A nanobody against an OB-fold protein from Parvarchaeum

How does a binder cover exposed hydrocarbon when there are charges all around it? That was the problem posed by this site on the Parvarchaeum protein annotated as nucleic acid binding OB-fold, tRNA/helicase-type. Its strands and loops presented isoleucine and methionine side chains among acidic, basic and hydroxyl groups, all of which would need some return for giving up water.

The target sequence was: MENQIIEDTSITEIKEDNSRIRIVGKVISFDDKTGIFELEDGDSRITCMSNLVSLSIKPLDLVLVTGRAISADSAFEIRADSVQSININDYTNYNKYLKIRRELTSNGS

The starting nanobody was: QVQLVESGGGSAQPGGSLRLSCAVSGSTSRLIMMGWFRQAPGKQRELVARIFRAGGYTNYADSVKGRFTISRDNGWNTVYLQSNSLKPEDSAVYYCNVVMRSPDGYTLESYWGQGTQVTVSS

Here is the predicted structure of the unmutated complex.
């Protein structure tokens, strides 16, 4: 593959180390000195590592994260390239679209 | 409780080397990252280097890239900063930093050392 395609996914469905992913979730904690934050969707949590200098997020924010999934022991962490705040409608719509895309991907495999 | 003990600071000549160490007391089973930040008088604390438990990935400030090397022991209980080709601009208080996930998974716990002075003569 020349370049990896960004895969819209959920925390529990991340499968490949170093894959390019896009995911939505709720920020549950953020360390603004290090740029590290925890993201939650339902009962699932994932650690995100940002190199962004001016990242302005806070607990309870809903965000869209684009980055790379990095395998860590028995789980994944995200090396974030982009973090965008989103509203509840966008969050809900992304979850709907992830479900539809998941069904299309499952049918095409 | 997690405590950080820094060592290895001191004075150096330009072009010299220092090796900083930071020992982490307590369990590191929930460790996300270990790293070094520095603060010169009148400046904000800035990242120098950090290493993530996931994949062992490292980040370096551009100002130290190629001169400083971060490393750790196999058990993730000690983080090191090998500081080569030192310049007067590297003079600062260096702080060890460790970030862990809380046991309940809802917060990040960030721990800082007391700082160790590095002075490079001009």
């Amino acid at each position: 593959m020349e370049n990896q395609i960004i895969e819209d996914t959920s925390i529990t469905e991340i499968k490949e180390d170093n894959s390019r992913i896009r995911i939505v979730g709720k920020v549950i904690s953020f360390d603004d000195k290090t740029g590290i934050f925890e993201l939650e969707d339902g009962d699932s949590r994932i650690t995100c590592m940002s190199n962004l200098v001016s990242l302005s997020i806070k607990p309870l924010d809903l965000v869209l994260v684009t980055g790379r999934a990095i395998s860590a022991d028995s789980a994944f962490e995200i090396r974030a390239d982009s973090v965008q705040s989103i509203n509840i409608n966008d969050y809900t719509n992304y979850n709907k679209y992830l479900k539809i895309r998941r069904e299309l991907t499952s049918n095409g495999s | 409780q997690v405590q950080l003990v820094e060592s290895g600071g001191g004075s150096a000549q330009p072009g010299g080397s220092l090796r900083l160490s930071c020992a982490v007391s307590g369990s590191t089973s929930r460790l996300i990252m270990m790293g070094w930040f520095r603060q010169a008088p009148g400046k904000q604390r800035e990242l120098v280097a950090r290493i993530f438990r996931a994949g062992g990935y490292t980040n370096y400030a551009d100002s130290v890239k190629g001169r400083f090397t971060i490393s750790r022991d196999n058990g993730w209980n000690t983080v090191y900063l090998q500081s080569n080709s030192l310049k007067p601009e590297d003079s600062a208080v260096y702080y060890c930093n460790v970030v862990m996930r809380s046991p309940d998974g809802y917060t990040l716990e960030s721990y800082w050392g007391q700082g160790t002075q590095v002075t490079v003569s001009s």

Every structure and effect here was computed, with each verdict coming from a score for the predicted interface and none from an experiment. Residues were numbered sequentially along each chain, without an antibody numbering scheme.

In the starting model, all three of the nanobody's CDR loops reached the target, helped by the framework residues Phe37 and Trp112. A script then chose mutations in the nanobody, and each candidate was compared with the parent sequence, meaning the best design up to that point.

Candidate 1. With R53K+L108K, the predicted effect was negative, and the complex could no longer be modelled with confidence. Arg53 in CDR2 had made no lasting contact, whereas Leu108 in CDR3 had rested against the target's Ser29, Phe30, Ile36, Phe37 and Glu38. Placing a charge on that partly hydrophobic surface was the likelier problem, although the two mutations were not separated.

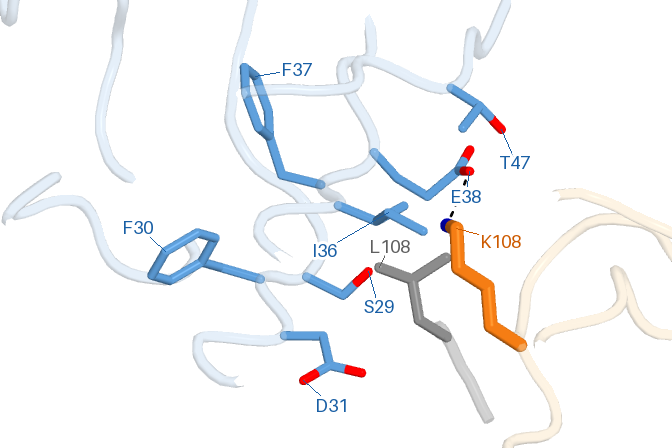
L108K is shown with target Ser29, Phe30, Ile36, Phe37 and Glu38, with the old side chain gray, the new one orange and the target blue, as in every close-up. These views use one predicted model apiece and draw its polar contacts as dashes; the text goes by what most predictions agree on, which may be fewer bonds.

Candidate 2. L108I raised predicted affinity. Isoleucine kept the backbone hydrogen bond to target Ser29 and the packing against Ser29, Ile36, Phe37 and Glu38, giving up only Phe30. The gain therefore had no new contact behind it. Isoleucine branches next to the backbone and favors an extended chain, which may have suited lying along the target's strands. This became the parent sequence.

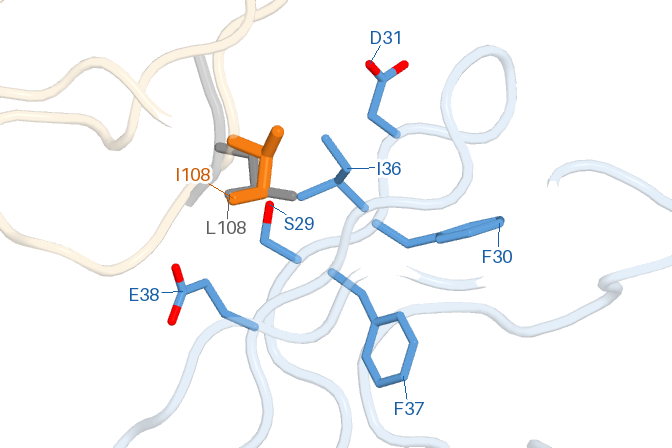
L108I is drawn beside the target's Ser29, Phe30, Ile36, Phe37 and Glu38.

Candidate 3. I108H+S110R was inferior by the score. Histidine made a hydrogen bond to target Glu38 but lost both the backbone bond and the packing at Ser29. Further along CDR3, arginine replaced serine's hydrogen bond to target Asp31 with a salt bridge and packing, while the nanobody's Trp112 left target Lys33. The new polar contacts apparently did not repay the disturbance, and the parent sequence stood.

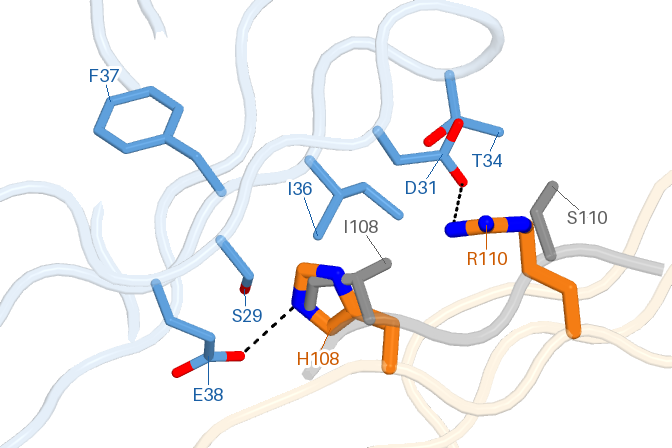
I108H and S110R appear with target residues including Ser29, Asp31, Ile36 and Glu38.

Candidate 4. Predicted affinity fell with R101Y. Arg101 in CDR3 had formed salt bridges with target Glu38 and Glu77 and a hydrogen bond with Thr47. Tyrosine packed on Thr47 and hydrogen-bonded to both Thr47 and Glu77, but a neutral ring cannot balance acidic neighbors, which probably mattered. The nanobody's Ile108 also lost its backbone bond to target Ser29.

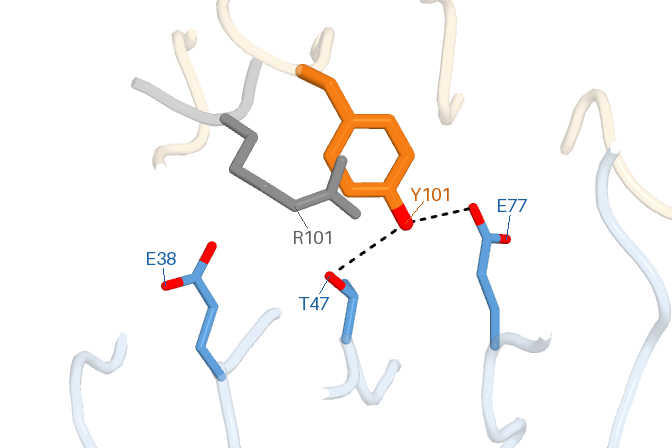
R101Y is seen with Glu38, Thr47 and Glu77 of the target.

Candidate 5. F52W+N97H had a strongly negative predicted effect, leaving no reliable arrangement of the two chains. Phe52 in CDR2 had packed on target Met49, while Asn97 at the base of CDR3 had only grazed target Thr34. Both replacements were bulkier, so crowding was plausible, but neither could be blamed individually.

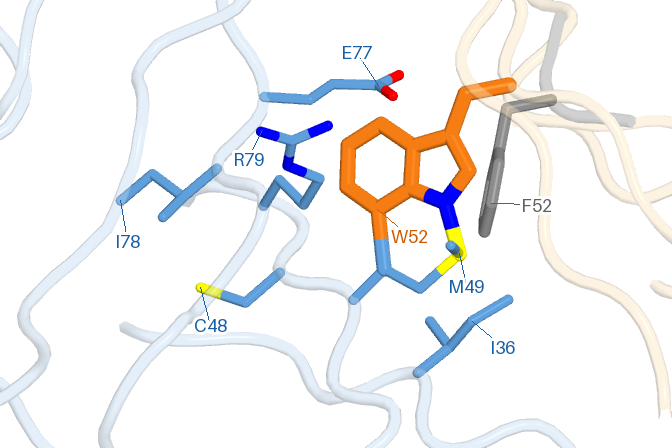
F52W is pictured with the target's Ile36, Met49, Glu77 and Arg79.

Candidate 6. N97S alone sent predicted affinity down sharply, and the model found no convincing complex. The asparagine's faint contact with target Thr34 did not explain so large a loss. Since the smaller serine fared badly, as had the candidate carrying the larger histidine, Asn97 may have been supporting the shape of CDR3.

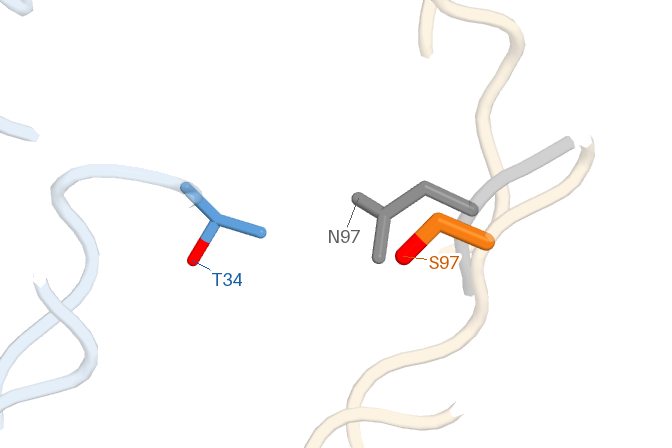
N97S is shown next to target Thr34.

Candidate 7. S110R, now by itself, was far inferior by the score, and the nanobody's placement became uncertain. The mutation removed a small side chain that had hydrogen-bonded to target Asp31. Arginine opposite aspartate looks attractive, yet its length may have been hard to accommodate, with the positive Lys33 of the target also nearby. The contacts did not reveal why it had cost less alongside histidine in candidate 3.

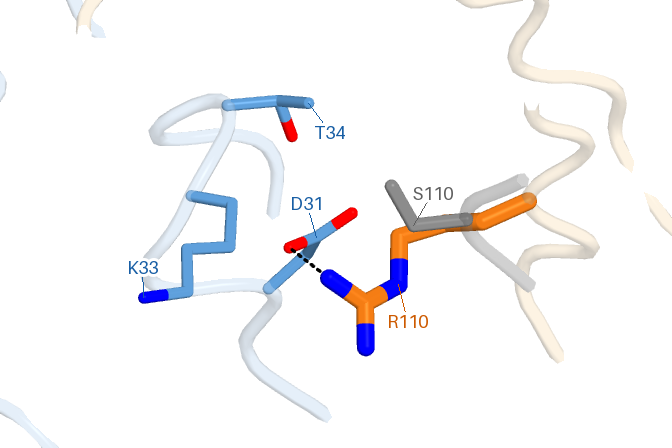
S110R is drawn with the target's Asp31, Lys33 and Thr34.

Candidate 8. For M33N, the predicted effect was strongly negative, with no dependable docking. Met33 in CDR1 had laid its flexible, nonpolar side chain against target Ile36. Asparagine is shorter and ends in an amide, for which isoleucine offers no side-chain hydrogen bond, so the exchange probably spoiled a hydrophobic contact.

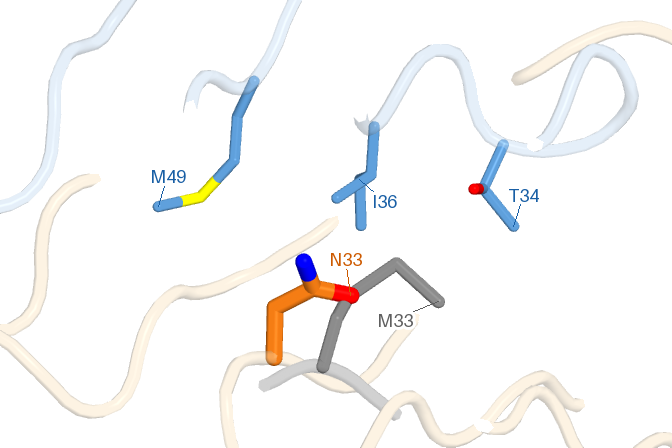
M33N appears beside target Thr34, Ile36 and Met49.

Candidate 9. M34L+T107Q was superior by the score. Position 34 in CDR1 made no persistent target contact as either residue. In CDR3, Thr107 had brushed target Ser29, and glutamine brushed Ile28 as well, while the nanobody's Asp104 gained a backbone hydrogen bond to target Arg45. A better-settled loop was one possible explanation, though the credit could not be divided. Both mutations entered the parent sequence.

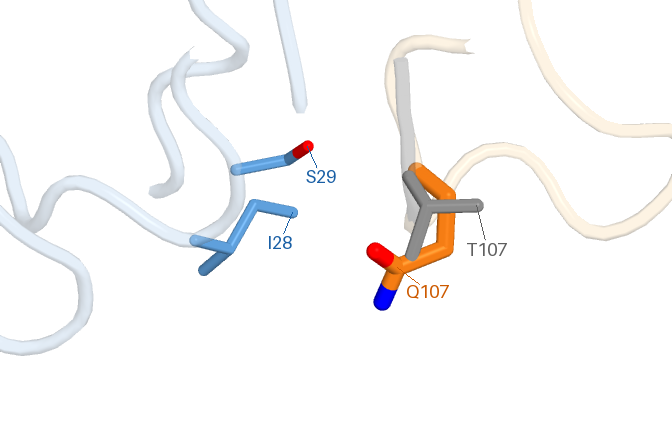
T107Q is seen with Ile28 and Ser29 of the target.

Candidate 10. R101Y, tried on this new parent sequence, lowered predicted affinity. Tyrosine again bonded to target Thr47 and Glu77 at the expense of the salt bridges to Glu38 and Glu77. The nanobody gained backbone hydrogen bonds from Ala54 to target Arg79 and from Tyr106 to target Arg45, but its Ile32 came off target Ile36 and Thr47, and its Phe52 off Ile36. Extra hydrogen bonds seemed a poor trade for charge pairing and hydrophobic cover.

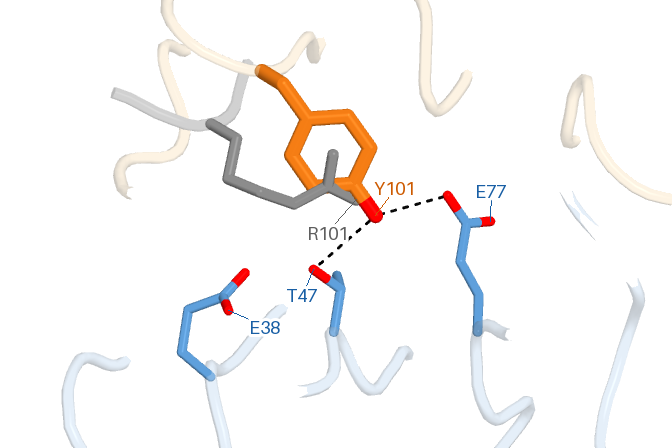
R101Y is pictured among the target's Glu38, Thr47 and Glu77.

Candidate 11. The predicted effect of F52L+N59D, both in CDR2, was negative. Leucine kept phenylalanine's contact with target Met49 and reached Arg79, but lost Ile36. Asn59 had scarcely met target Asn51, whereas aspartate formed a salt bridge with Arg79. Elsewhere, the nanobody's Ile32 lost target Ile36, and its Arg101 lost the salt bridge to target Glu77. The new ion pair apparently could not offset these losses.

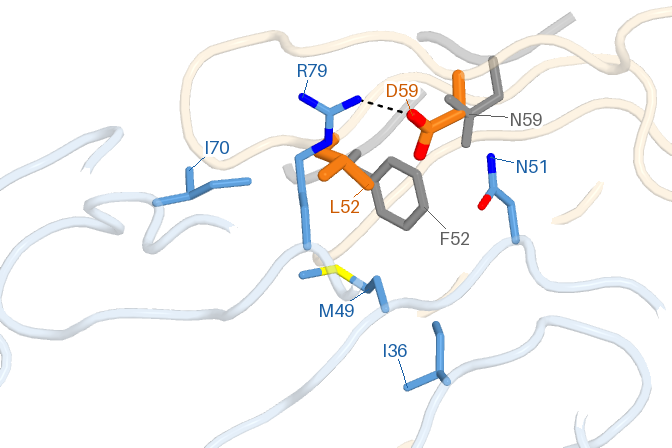
F52L and N59D are shown with target Ile36, Met49, Asn51 and Arg79.

Candidate 12. Predicted affinity dropped steeply with I32N, and no trustworthy complex emerged. Ile32 in CDR1 had packed against target Ile36 and Thr47. As with its neighbor Met33, an amide had replaced a nonpolar side chain, which suggested that this stretch of CDR1 needed to meet the target with hydrophobic groups.

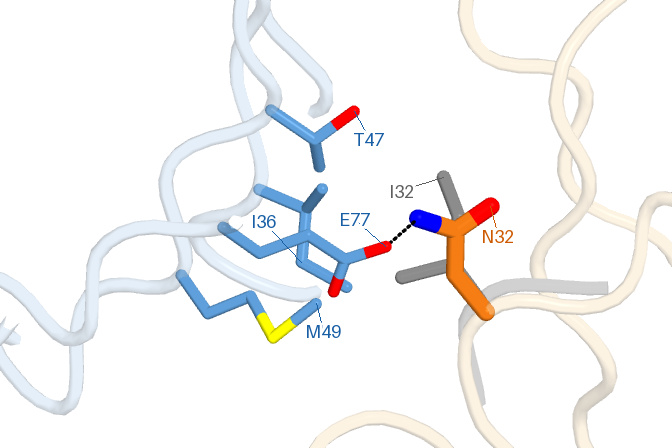
I32N is drawn with the target's Ile36, Thr47, Met49 and Glu77.

Candidate 13. V99Y was much inferior by the score, and the model could not settle on a binding mode. Val99 in CDR3 had fitted against target Thr34 and Ile36. Tyrosine offers more surface for packing, but its long, rigid side chain probably needed more room than valine had occupied.

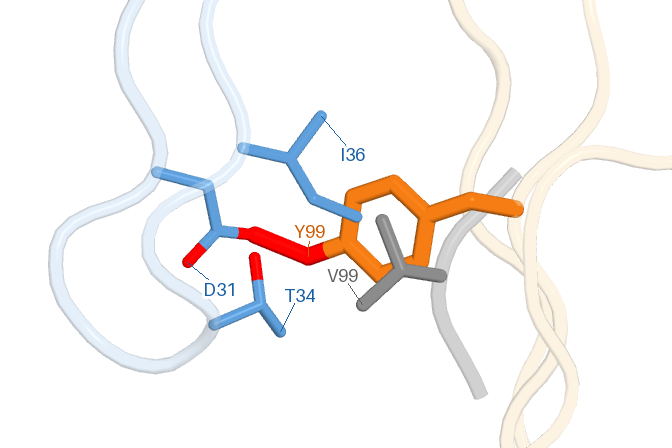
V99Y appears with Asp31, Thr34 and Ile36 of the target.

Candidate 14. R101Y+Y106F produced a large fall in predicted affinity. Tyr101 again lacked the salt bridges, and the nanobody's Ile32 and Phe52 lost the same packing as in candidate 10. Tyr106 in CDR3 had packed on target Ile28 and Arg45 and hydrogen-bonded to Arg45, whereas phenylalanine made only a backbone bond to Arg45. Because R101Y alone had cost less on this parent sequence, the hydroxyl of Tyr106 appeared to matter, at least in this combination.

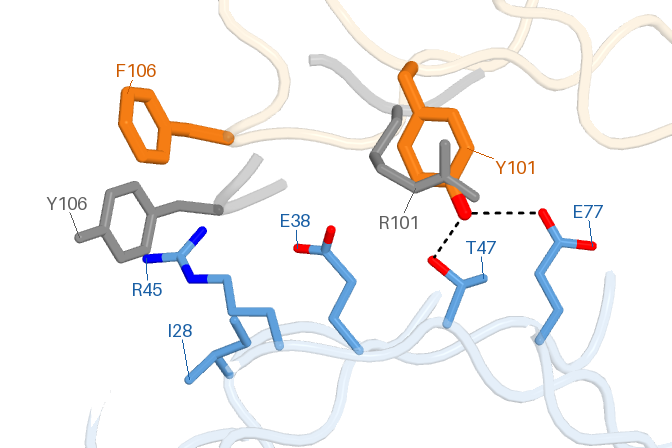
R101Y and Y106F are seen with target Ile28, Glu38, Arg45, Thr47 and Glu77.

Candidate 15. With R53K+M100Q, the predicted effect was positive. Neither position, in CDR2 and CDR3 respectively, held a steady target contact before or after, and the nanobody's Ala54 actually lost its packing on target Glu77. The contacts left the gain unexplained. The result did strengthen the suspicion that L108K had been the trouble in candidate 1. Both mutations were carried into the parent sequence.

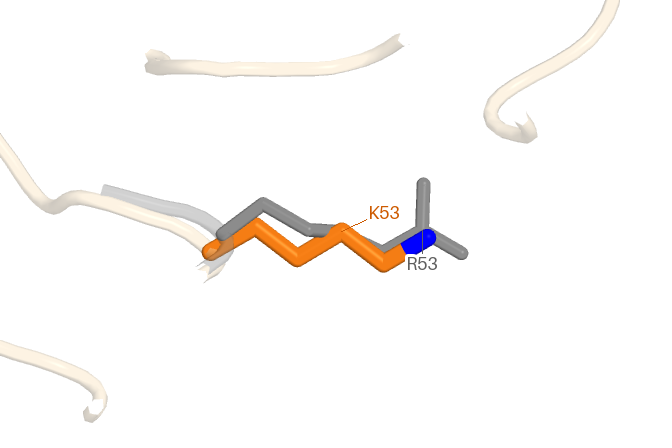
R53K is shown with no target residue near enough to be drawn.

Candidate 16. T28I+I108P was inferior by the score. Position 28 in CDR1 had no stable target contact either way. Proline, which has no backbone NH and restricts the chain, lost the hydrogen bond to target Ser29 and the packing on Ser29 and Phe37, keeping Ile36 and Glu38. The nanobody's Ile32 and Val99 lost packing too. Proline was the more likely cause, though it was not tested alone.

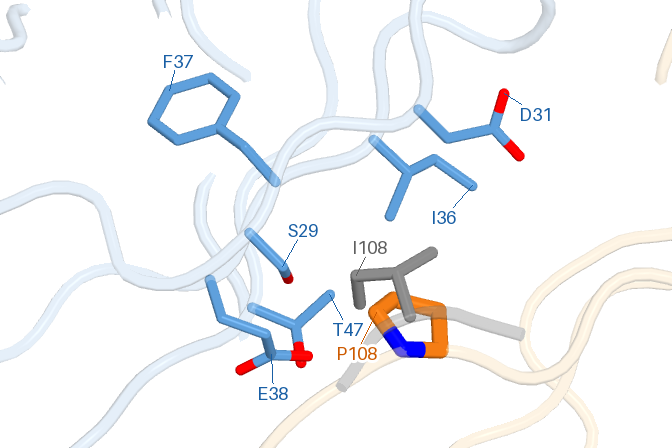
I108P is pictured with the target's Ser29, Ile36, Phe37 and Glu38.

Candidate 17. V99L+I108L had a strongly negative predicted effect, and confidence in the docked arrangement vanished. Both original side chains had packed on target Ile36, with Val99 also meeting Thr34. Leucine at 108 had been compatible with a modelled complex in the starting design, so suspicion fell on the added length at 99, in keeping with V99Y. The combination could also have been responsible.

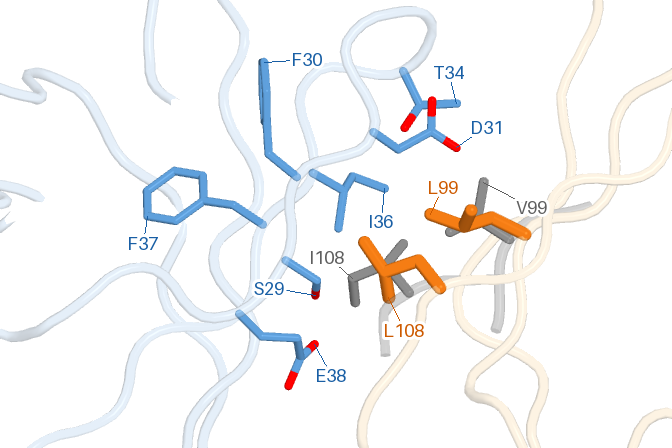
V99L and I108L are drawn with target residues including Ser29, Thr34, Ile36 and Phe37.

Candidate 18. Under R101Y+I108P, predicted affinity fell. Tyrosine kept a hydrogen bond to target Thr47 but reduced the salt bridge with Glu77 to a hydrogen bond, and proline again let go of target Ser29 and Phe37. The nanobody's Ile32 lost target Ile36 and Thr47, and its Val99 lost Thr34. Both mutations reproduced their earlier weaknesses, and the parent sequence was retained.

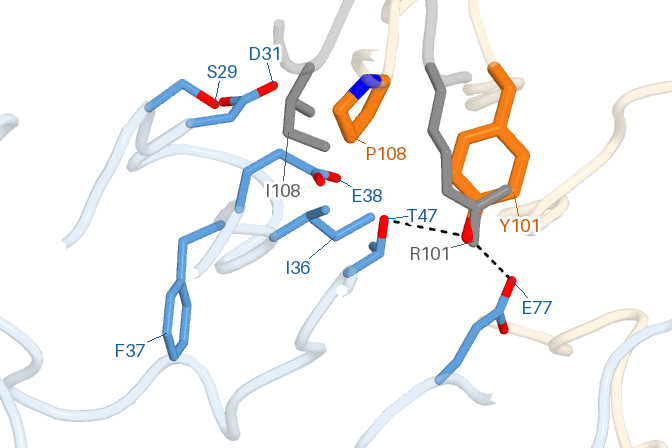
I108P and R101Y appear with target Ser29, Ile36, Phe37, Glu38, Thr47 and Glu77.

The best design overall was candidate 15, which carried M34L+R53K+M100Q+T107Q+L108I. It was far superior to the start by the score, although its predicted interface was only moderately confident.

Its sequence was: QVQLVESGGGSAQPGGSLRLSCAVSGSTSRLIMLGWFRQAPGKQRELVARIFKAGGYTNYADSVKGRFTISRDNGWNTVYLQSNSLKPEDSAVYYCNVVQRSPDGYQIESYWGQGTQVTVSS

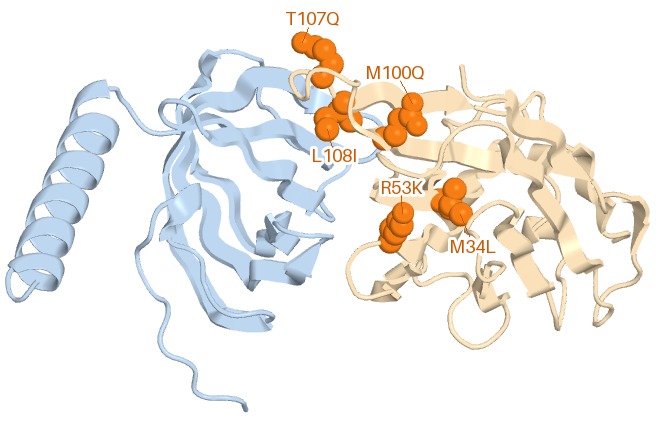
The whole final complex is shown with the target pale blue, the nanobody pale orange and the side chains that differ from the start as orange spheres.

So what did this target want? The predictions favored nonpolar side chains of the right size around its Ile36 and Met49. On the nanobody, that meant Ile32 and Met33, a compact Val99, the ring of Phe52, and isoleucine at 108, with a backbone able to bond to target Ser29. Around that patch, they favored a positive Arg101 near the target's glutamates, a small Ser110 facing target Asp31, and Tyr106 with its hydroxyl against target Arg45. Asn97 was best left alone. The nanobody's Arg50, which hydrogen-bonded to the target backbone at Thr34 and Ser50, also contributed contacts but was never varied.

The predictions argued against amides at 32 and 33, extra bulk at 99 and 110, and losing the charge at 101. Lysine, histidine and proline at 108 also looked unfavorable, although each was tried only with another mutation. New salt bridges did not rescue candidates that lost existing contacts. The predicted gains came from a subtle change of shape at 108 and from positions with little or no target contact, while the main interactions stayed in place.